Redesigning a helical minibinder against a Spo0A C-terminal domain-containing protein

We start with a 65-residue minibinder that lays two helices and their connecting loop against its target, a sporulation initiation factor Spo0A C-terminal domain-containing protein from Erysipelotrichales. Every structure and outcome here is computed, and none has been tested by experiment.

Target sequence: MYYSCRRNNFMNENANINEDISALLDTLEIPHHTGYSYLHTALLIAHDQPRLLAACMENFYAAIAEQYKTSIYHVEEELKHTLTAMFLAGNFKKQQLILHTLHYKQPSLRDFVKMSLNYIQIKSRE

Starting binder: SPKKTEAEVEKILEEGAKVLREHPEIFKEFLEKSSYSEEEKETLTRRFKRNIRDIKEFTLERANQ

This is the structural model for those sequences.
């Protein structure tokens, strides 16, 4: 149970999720374009509502599309493009460290988000 | 289980790196379809070349184990 006797020093373990997400995306060297913003939002949504990753991905894309006032098609297209950019020209060594697996193809959004949030969660406990 | 072994992962990486080295037009076509600025394209190109070197180095280290 996490409500242990270390209450007075506890607050630094609750890292600002927005800052942690930005730090992760920058470490992976993801370009600061529209897809960066969509990935940031995807990680935030999945952090707040993890059940969406287990469900139909169209509803997940729809949540992003609604926030950015664009179509589901554009969200999916931009996310695929940005994951391809990361695969080709992101930081290979950090991808191995953070994502734990090497992909022979563009990683799925689902896998990227799951592994990224796992890394952030582990890191926040240091 | 369908989980990949370490040997299968290394083969996939070697095949991927080989494809990218033998087909430099893949990255060029990716950039041409993009909306990146010329400055950003230069940065991505440097990083792509770094990645090819890093993948090759990583593969060679595992082959020497």
């Amino acid at each position: 149970m996490y409500y242990s006797c270390r209450r007075n020093n506890f607050m630094n373990e609750n890292a600002n999720i927005n800052e942690d997400i930005s730090a992760l995306l920058d470490t992976l060297e993801i370009p600061h374009h529209t897809g960066y913003s969509y990935l940031h939002t995807a990680l935030l949504i999945a952090h707040d509502q993890p059940r969406l990753l287990a469900a139909c991905m169209e509803n997940f894309y729809a949540a992003i599309a609604e926030q950015y006032k664009t179509s589901i098609y554009h969200v999916e297209e931009e996310l695929k493009h940005t994951l391809t950019a990361m695969f080709l020209a992101g930081n290979f060594k950090k991808q191995q460290l953070i994502l734990h697996t090497l992909h022979y193809k563009q990683p799925s959004l689902r896998d990227f988000v799951k592994m990224s949030l796992n890394y952030i969660q582990i890191k926040s406990r240091e | 289980s369908p989980k990949k072994t370490e040997a299968e992962v290394e083969k996939i990486l070697e095949e991927g790196a080989k494809v990218l080295r033998e087909h430099p037009e893949i990255f060029k076509e990716f950039l041409e379809k993009s909306s990146y600025s010329e400055e950003e394209k230069e940065t991505l190109t440097r990083r792509f070349k770094r990645n090819i070197r890093d993948i090759k180095e990583f593969t060679l280290e595992r082959a020497n184990q």

The binder's first helix rests L20, F27 and F30 against target L88, while V9, I12 and L13 reach target L102 and Y104. Loop residue Y36 sits among target P31, H33 and H81. On the second helix, R47 and R50 form salt bridges with target E29, N51 hydrogen-bonds to the target backbone, and D54, I55 and F58 gather around target F92. Each mutant is compared with the parent, the best design up to that point.

1. With Y36->G, R47->A, F48->L and D54->A, predicted affinity falls sharply. The mutant cannot be placed reliably on the target. The changes remove the ring beside target H81, a salt bridge to target E29 and bulk near target L88 and F92, so we cannot single out a cause.

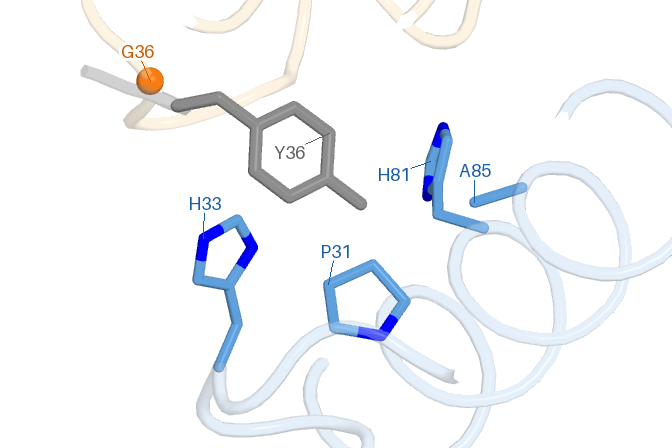
Y36->G beside target P31, H33 and H81, with the old side chain gray, the new one orange and target residues blue. Only one of the repeated predictions is pictured each time, with dashes for its possible hydrogen bonds; the text goes by what most predictions agree on, which may be fewer bonds.

2. R47->I with F48->Y is predicted to destabilize the complex severely. Isoleucine still meets target E29 and A89 but cannot form a salt bridge, and tyrosine only grazes target L88, where phenylalanine sat snugly. Its hydroxyl may suit this nonpolar spot poorly, though either change could be responsible.

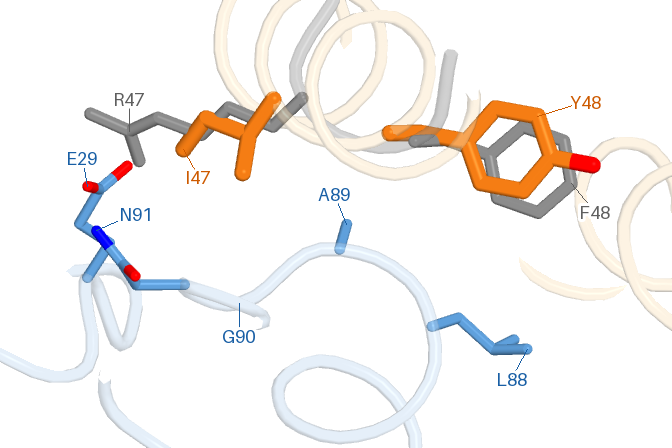
R47->I and F48->Y near target E29, L88 and A89.

3. Combining L13->Q, L20->N, Y36->S and R50->Y brings a large drop in predicted affinity. No dependable binding arrangement emerges. The leucines that met target L102 and L88 turn polar, the loop loses its ring, and position 50 loses the charge that paired with target E29.

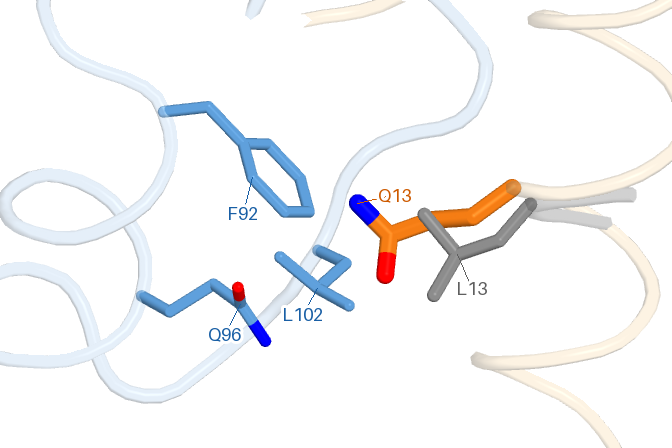
L13->Q near target F92, Q96 and L102, with the mutant laid onto the parent's pose.

4. F30->L, Y36->F, R47->G and N51->F together are predicted to destabilize the complex greatly. Its placement is uncertain, so we can only read what the parent gives up, including F30's broad contact with the target helix from H81 to L88 and N51's backbone hydrogen bonds.

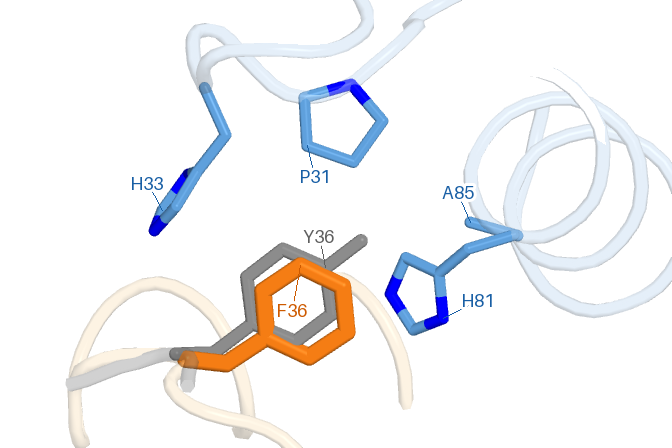
Y36->F near target P31, H33 and H81, with the mutant laid onto the parent's pose.

5. Y36->F alone leaves predicted affinity about level. The ring stays against target P31, H33 and H81, while the hydrogen bond to H81 goes with the hydroxyl. In this setting the ring seems to be enough. We keep the parent.

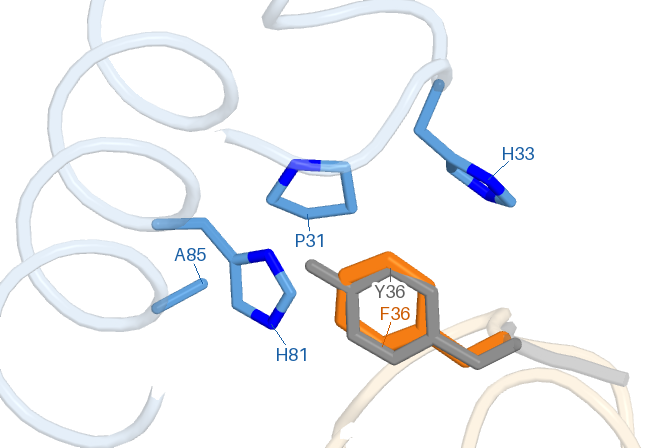
Y36->F among target P31, H33 and H81.

6. D54->Y is predicted to make little difference to stability. Tyrosine keeps the contacts with target F92 and K93 and adds a hydrogen bond to target Q96, but the binder's F58 parts from F92. Gain and loss may cancel, and the change is not kept.

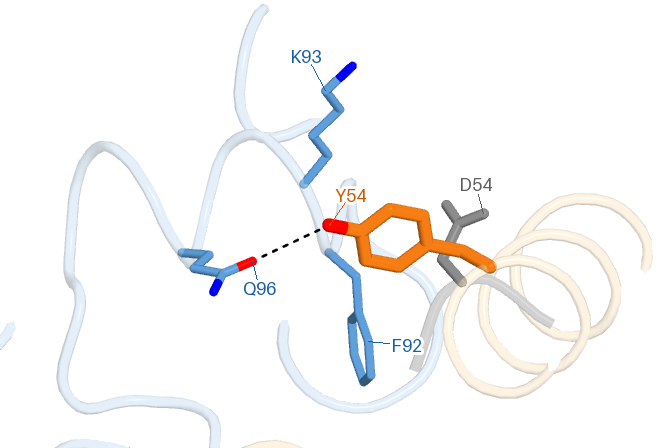
D54->Y beside target F92, K93 and Q96.

7. Predicted affinity plunges with K4->M, I12->L, F30->Y and L44->K. The mutant has no trustworthy position on the target. K4 had no lasting contact, and I12 touched target Y104. A hydroxyl at position 30 or a charge at 44, facing target A85 and A89 respectively, could be costly to bury, but neither is tested alone.

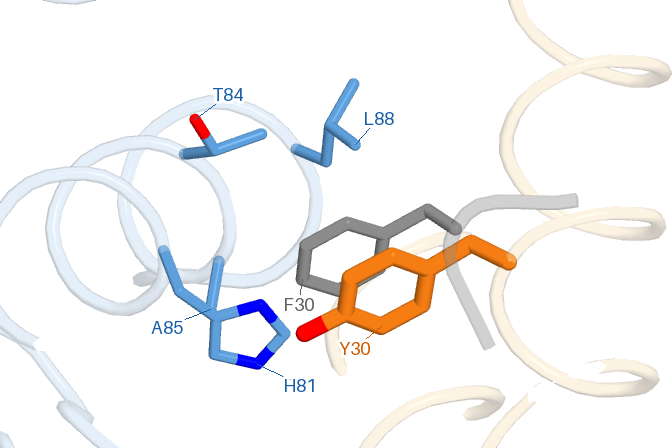
F30->Y near target H81, T84, A85 and L88, with the mutant laid onto the parent's pose.

8. The set K33->T, Y36->F, T59->I and R62->E is predicted to stabilize the complex. Isoleucine gives position 59 a new nonpolar contact with target Y104, which E62 also brushes. T33 stays off the target, and F36 keeps the ring's contacts. Elsewhere, the binder's V19, H23 and I26 pick up target Y104, F87 and L88, respectively. The wider interface plausibly explains the gain, though no single change can claim it. This becomes the parent.

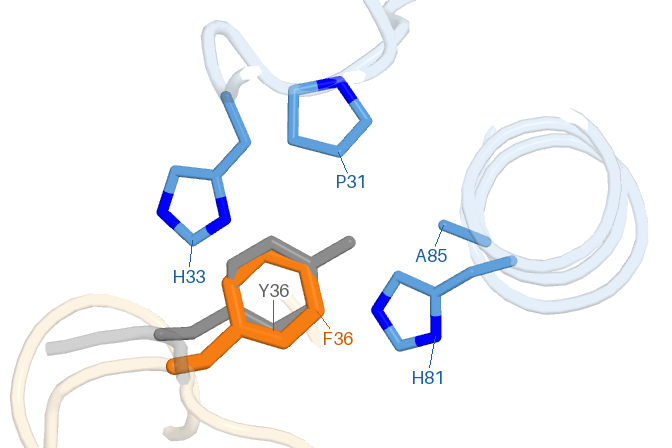
Y36->F against target P31, H33 and H81.

9. R47->G with N51->F lowers predicted affinity steeply. Glycine gives up the salt bridge to target E29. Phenylalanine reaches target L88 and F92, but cannot replace the hydrogen bonds that asparagine's amide made to the backbone of target L88 and G90.

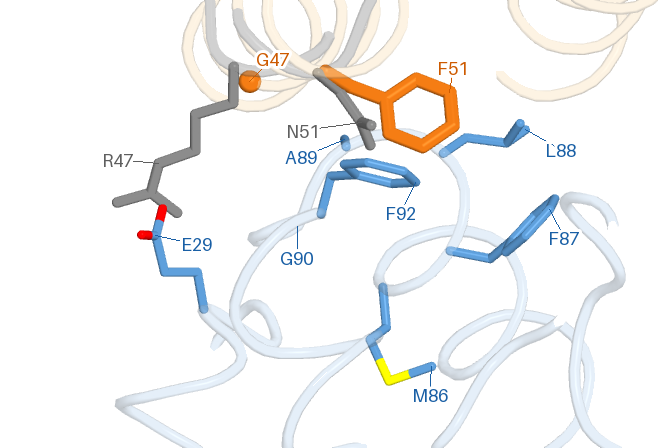
N51->F and R47->G near target E29, L88, G90 and F92.

10. Predicted affinity holds roughly steady with F36->Y and R47->Y. Y36 regains its hydrogen bond to target H81, while Y47 keeps target A89 and loses target E29. The binder's R50 and N51 also lose some bonding to the target backbone. The effects may offset each other, and the parent stays.

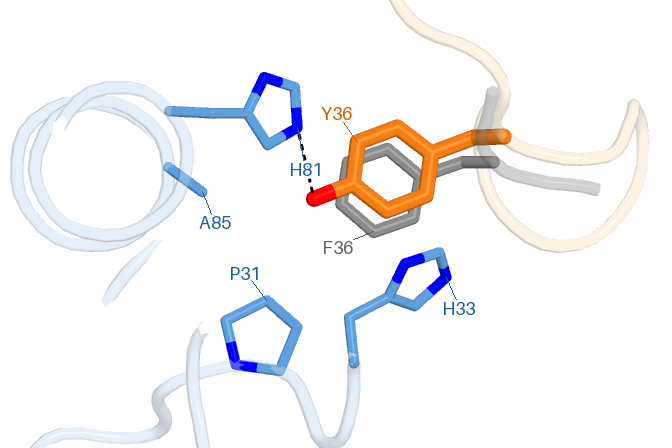
F36->Y near target P31, H33 and H81.

11. E40->L and N51->E are predicted to destabilize the complex heavily. The binder shifts, and neither new residue holds on to the target. E40 only skimmed target H33, so suspicion falls on position 51: unlike asparagine, a charged glutamate cannot donate hydrogen bonds to backbone carbonyls.

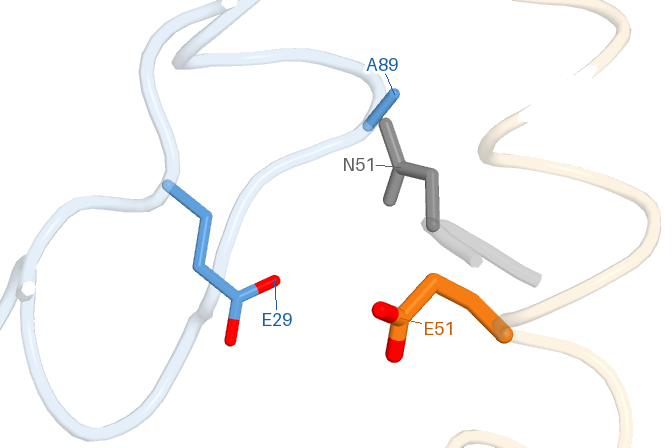
N51->E near target E29 and A89, with the parent laid onto the new pose.

12. With E15->D and F27->I, predicted affinity falls. D15 actually makes fuller contact with target Y104, and I27 still meets target L88, so the contacts do not explain the loss. Both replacements are smaller and may support the first helix less well.

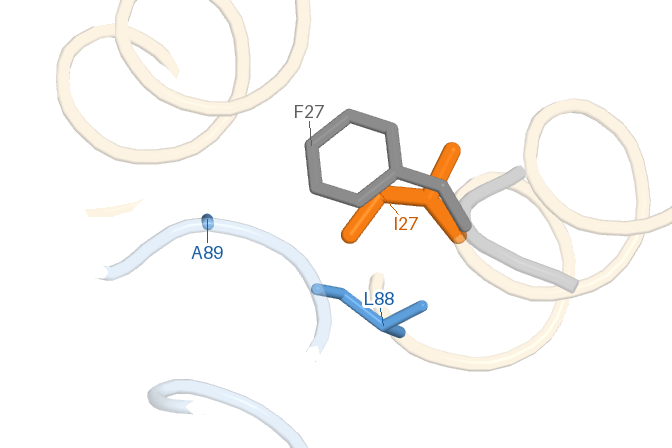
F27->I beside target L88 and A89.

13. Pairing E40->H with R50->H causes a major loss of predicted affinity. H40 stays at the fringe, near target H32 and H33. H50 loses both the salt bridge to target E29 and the hydrogen bond to the backbone of target G90, probably because histidine is shorter than arginine and mostly uncharged.

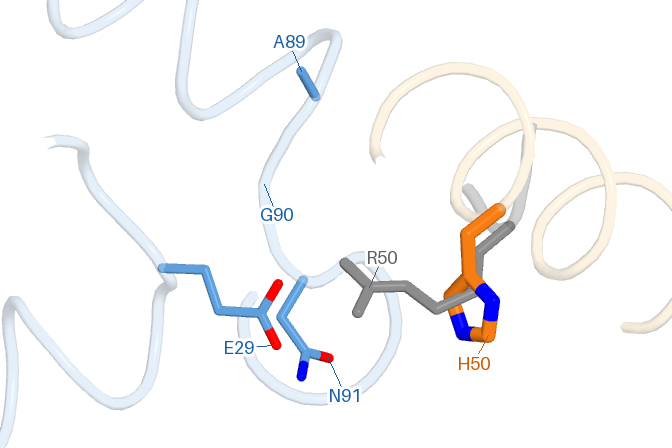
R50->H near target E29, A89 and G90.

14. F36->L with L44->A is predicted to leave the complex far less stable. Leucine does not stay in contact with target P31, H33 or H81, and alanine scarcely reaches target A89. Both changes withdraw nonpolar surface from the interface.

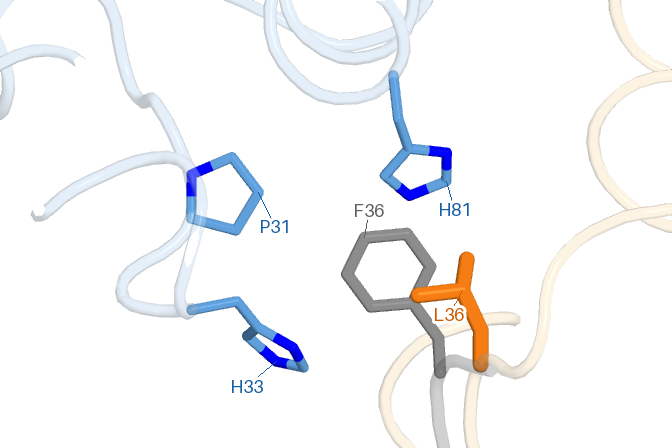
F36->L near target P31, H33 and H81.

15. F36->I, by itself, lowers predicted affinity. Isoleucine also fails to engage the proline and histidines, and the binder's L44 loses target A89. With the change isolated, we can infer that hydrophobicity is not enough here: the site seems to want a flat aromatic ring.

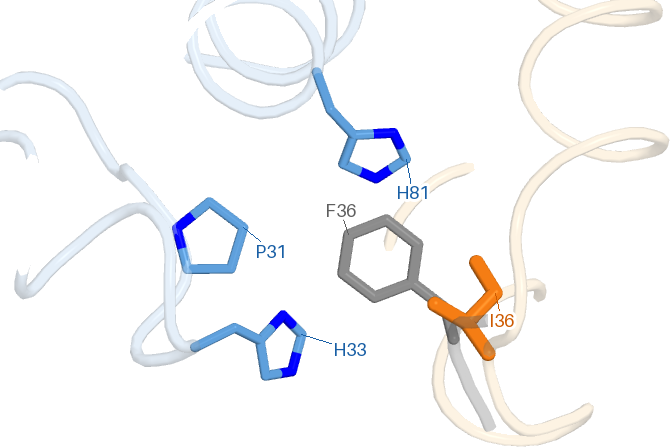
F36->I near target P31, H33 and H81.

16. With F36->Y alone, predicted affinity rises. The hydroxyl bonds to target H81, although the ring loses target P31, and the binder's N51 and I59 gain contacts with target L88 and H103. The reverse swap was neutral in mutant 5, so the benefit appears to depend on the rest of the design. Mutant 10 now suggests that R47->Y cancelled this gain. We carry Y36 forward.

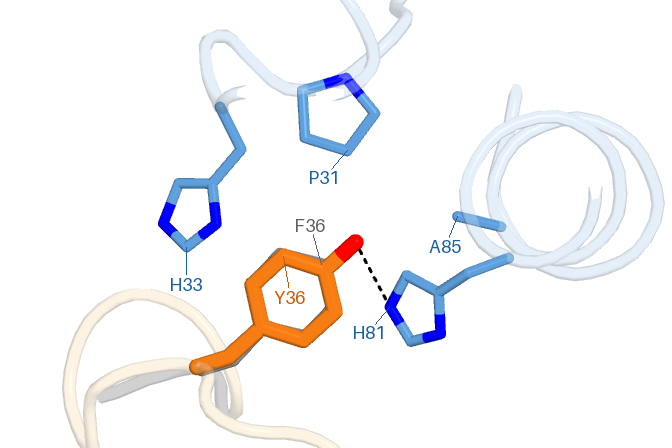
F36->Y among target P31, H33 and H81.

17. R47->G together with I55->V is predicted to stabilize the complex. Valine keeps target F92 and H103. Glycine abandons the salt bridge to target E29, and Y36 loses its hydrogen bond, but the binder's F48 and N51 now settle against target A89. Smaller side chains may let the second helix sit closer, though we cannot divide the credit. Since R47->G is tolerated here, N51->F becomes the likelier culprit in mutant 9. This is the new parent.

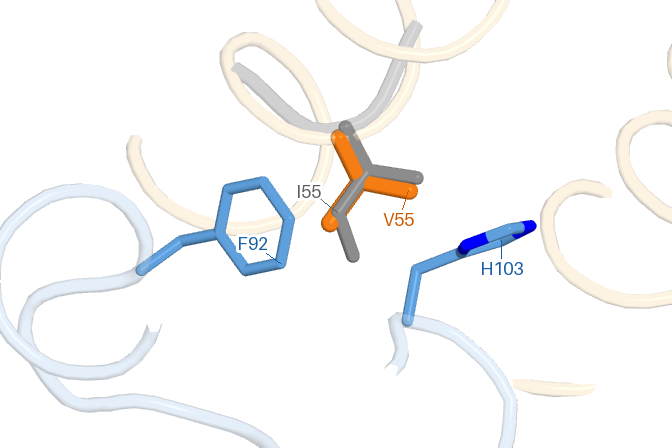
I55->V beside target F92 and H103.

18. F27->W and I59->E send predicted affinity far down. The larger tryptophan touches target A89 as well as L88, glutamate loses isoleucine's contact with target H103, and the binder shifts, pulling its V19 and H23 off the target. Crowding at 27, charge at 59, or both could be responsible.

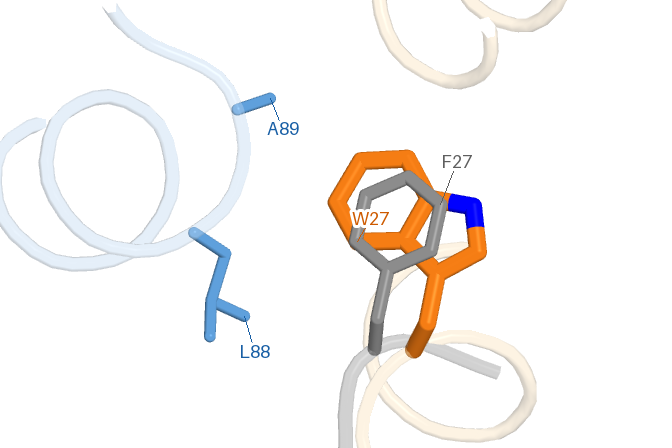
F27->W near target L88 and A89.

The best design overall is mutant 17, with predicted affinity far above the start and a confidently modelled interface. It carries K33->T, R47->G, I55->V, T59->I and R62->E, with Y36 restored.

Final binder: SPKKTEAEVEKILEEGAKVLREHPEIFKEFLETSSYSEEEKETLTRGFKRNIRDVKEFILEEANQ

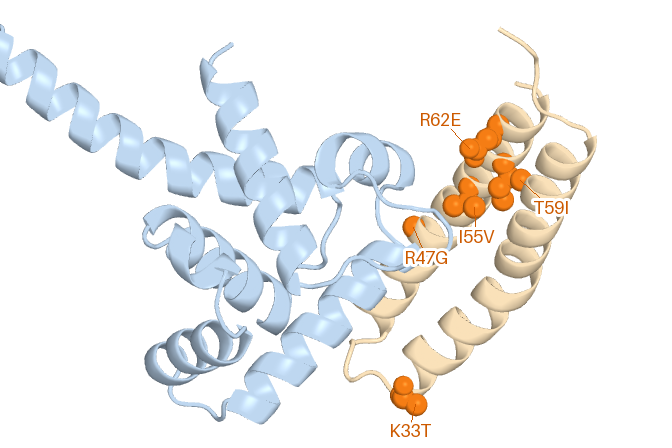
The final complex, with the target pale blue, the binder pale orange and side chains that differ from the start as orange spheres.

So what does this target want? The predictions favor nonpolar cover for its helix from H81 to A89, supplied by the binder's F27, F30, L44 and F48. They favor V55, F58 and I59 around target F92 and H103, with V19 reaching target H103 and Y104. Binder position 36 does best with an aromatic ring among target P31, H33 and H81, preferably tyrosine in the later designs. The polar anchors appear to be the binder's R50, paired with target E29, and N51, bonded to the target backbone at F87 and G90. Position 47 can do without its salt bridge, at least as glycine alongside V55, and position 54 accepts aspartate or tyrosine.

The predictions argue against aliphatic or tiny residues at binder position 36. They also discourage replacing R50 or N51, resizing F27, and adding hydroxyls or charges to the nonpolar face, although those warnings rest on mutants carrying several changes at once.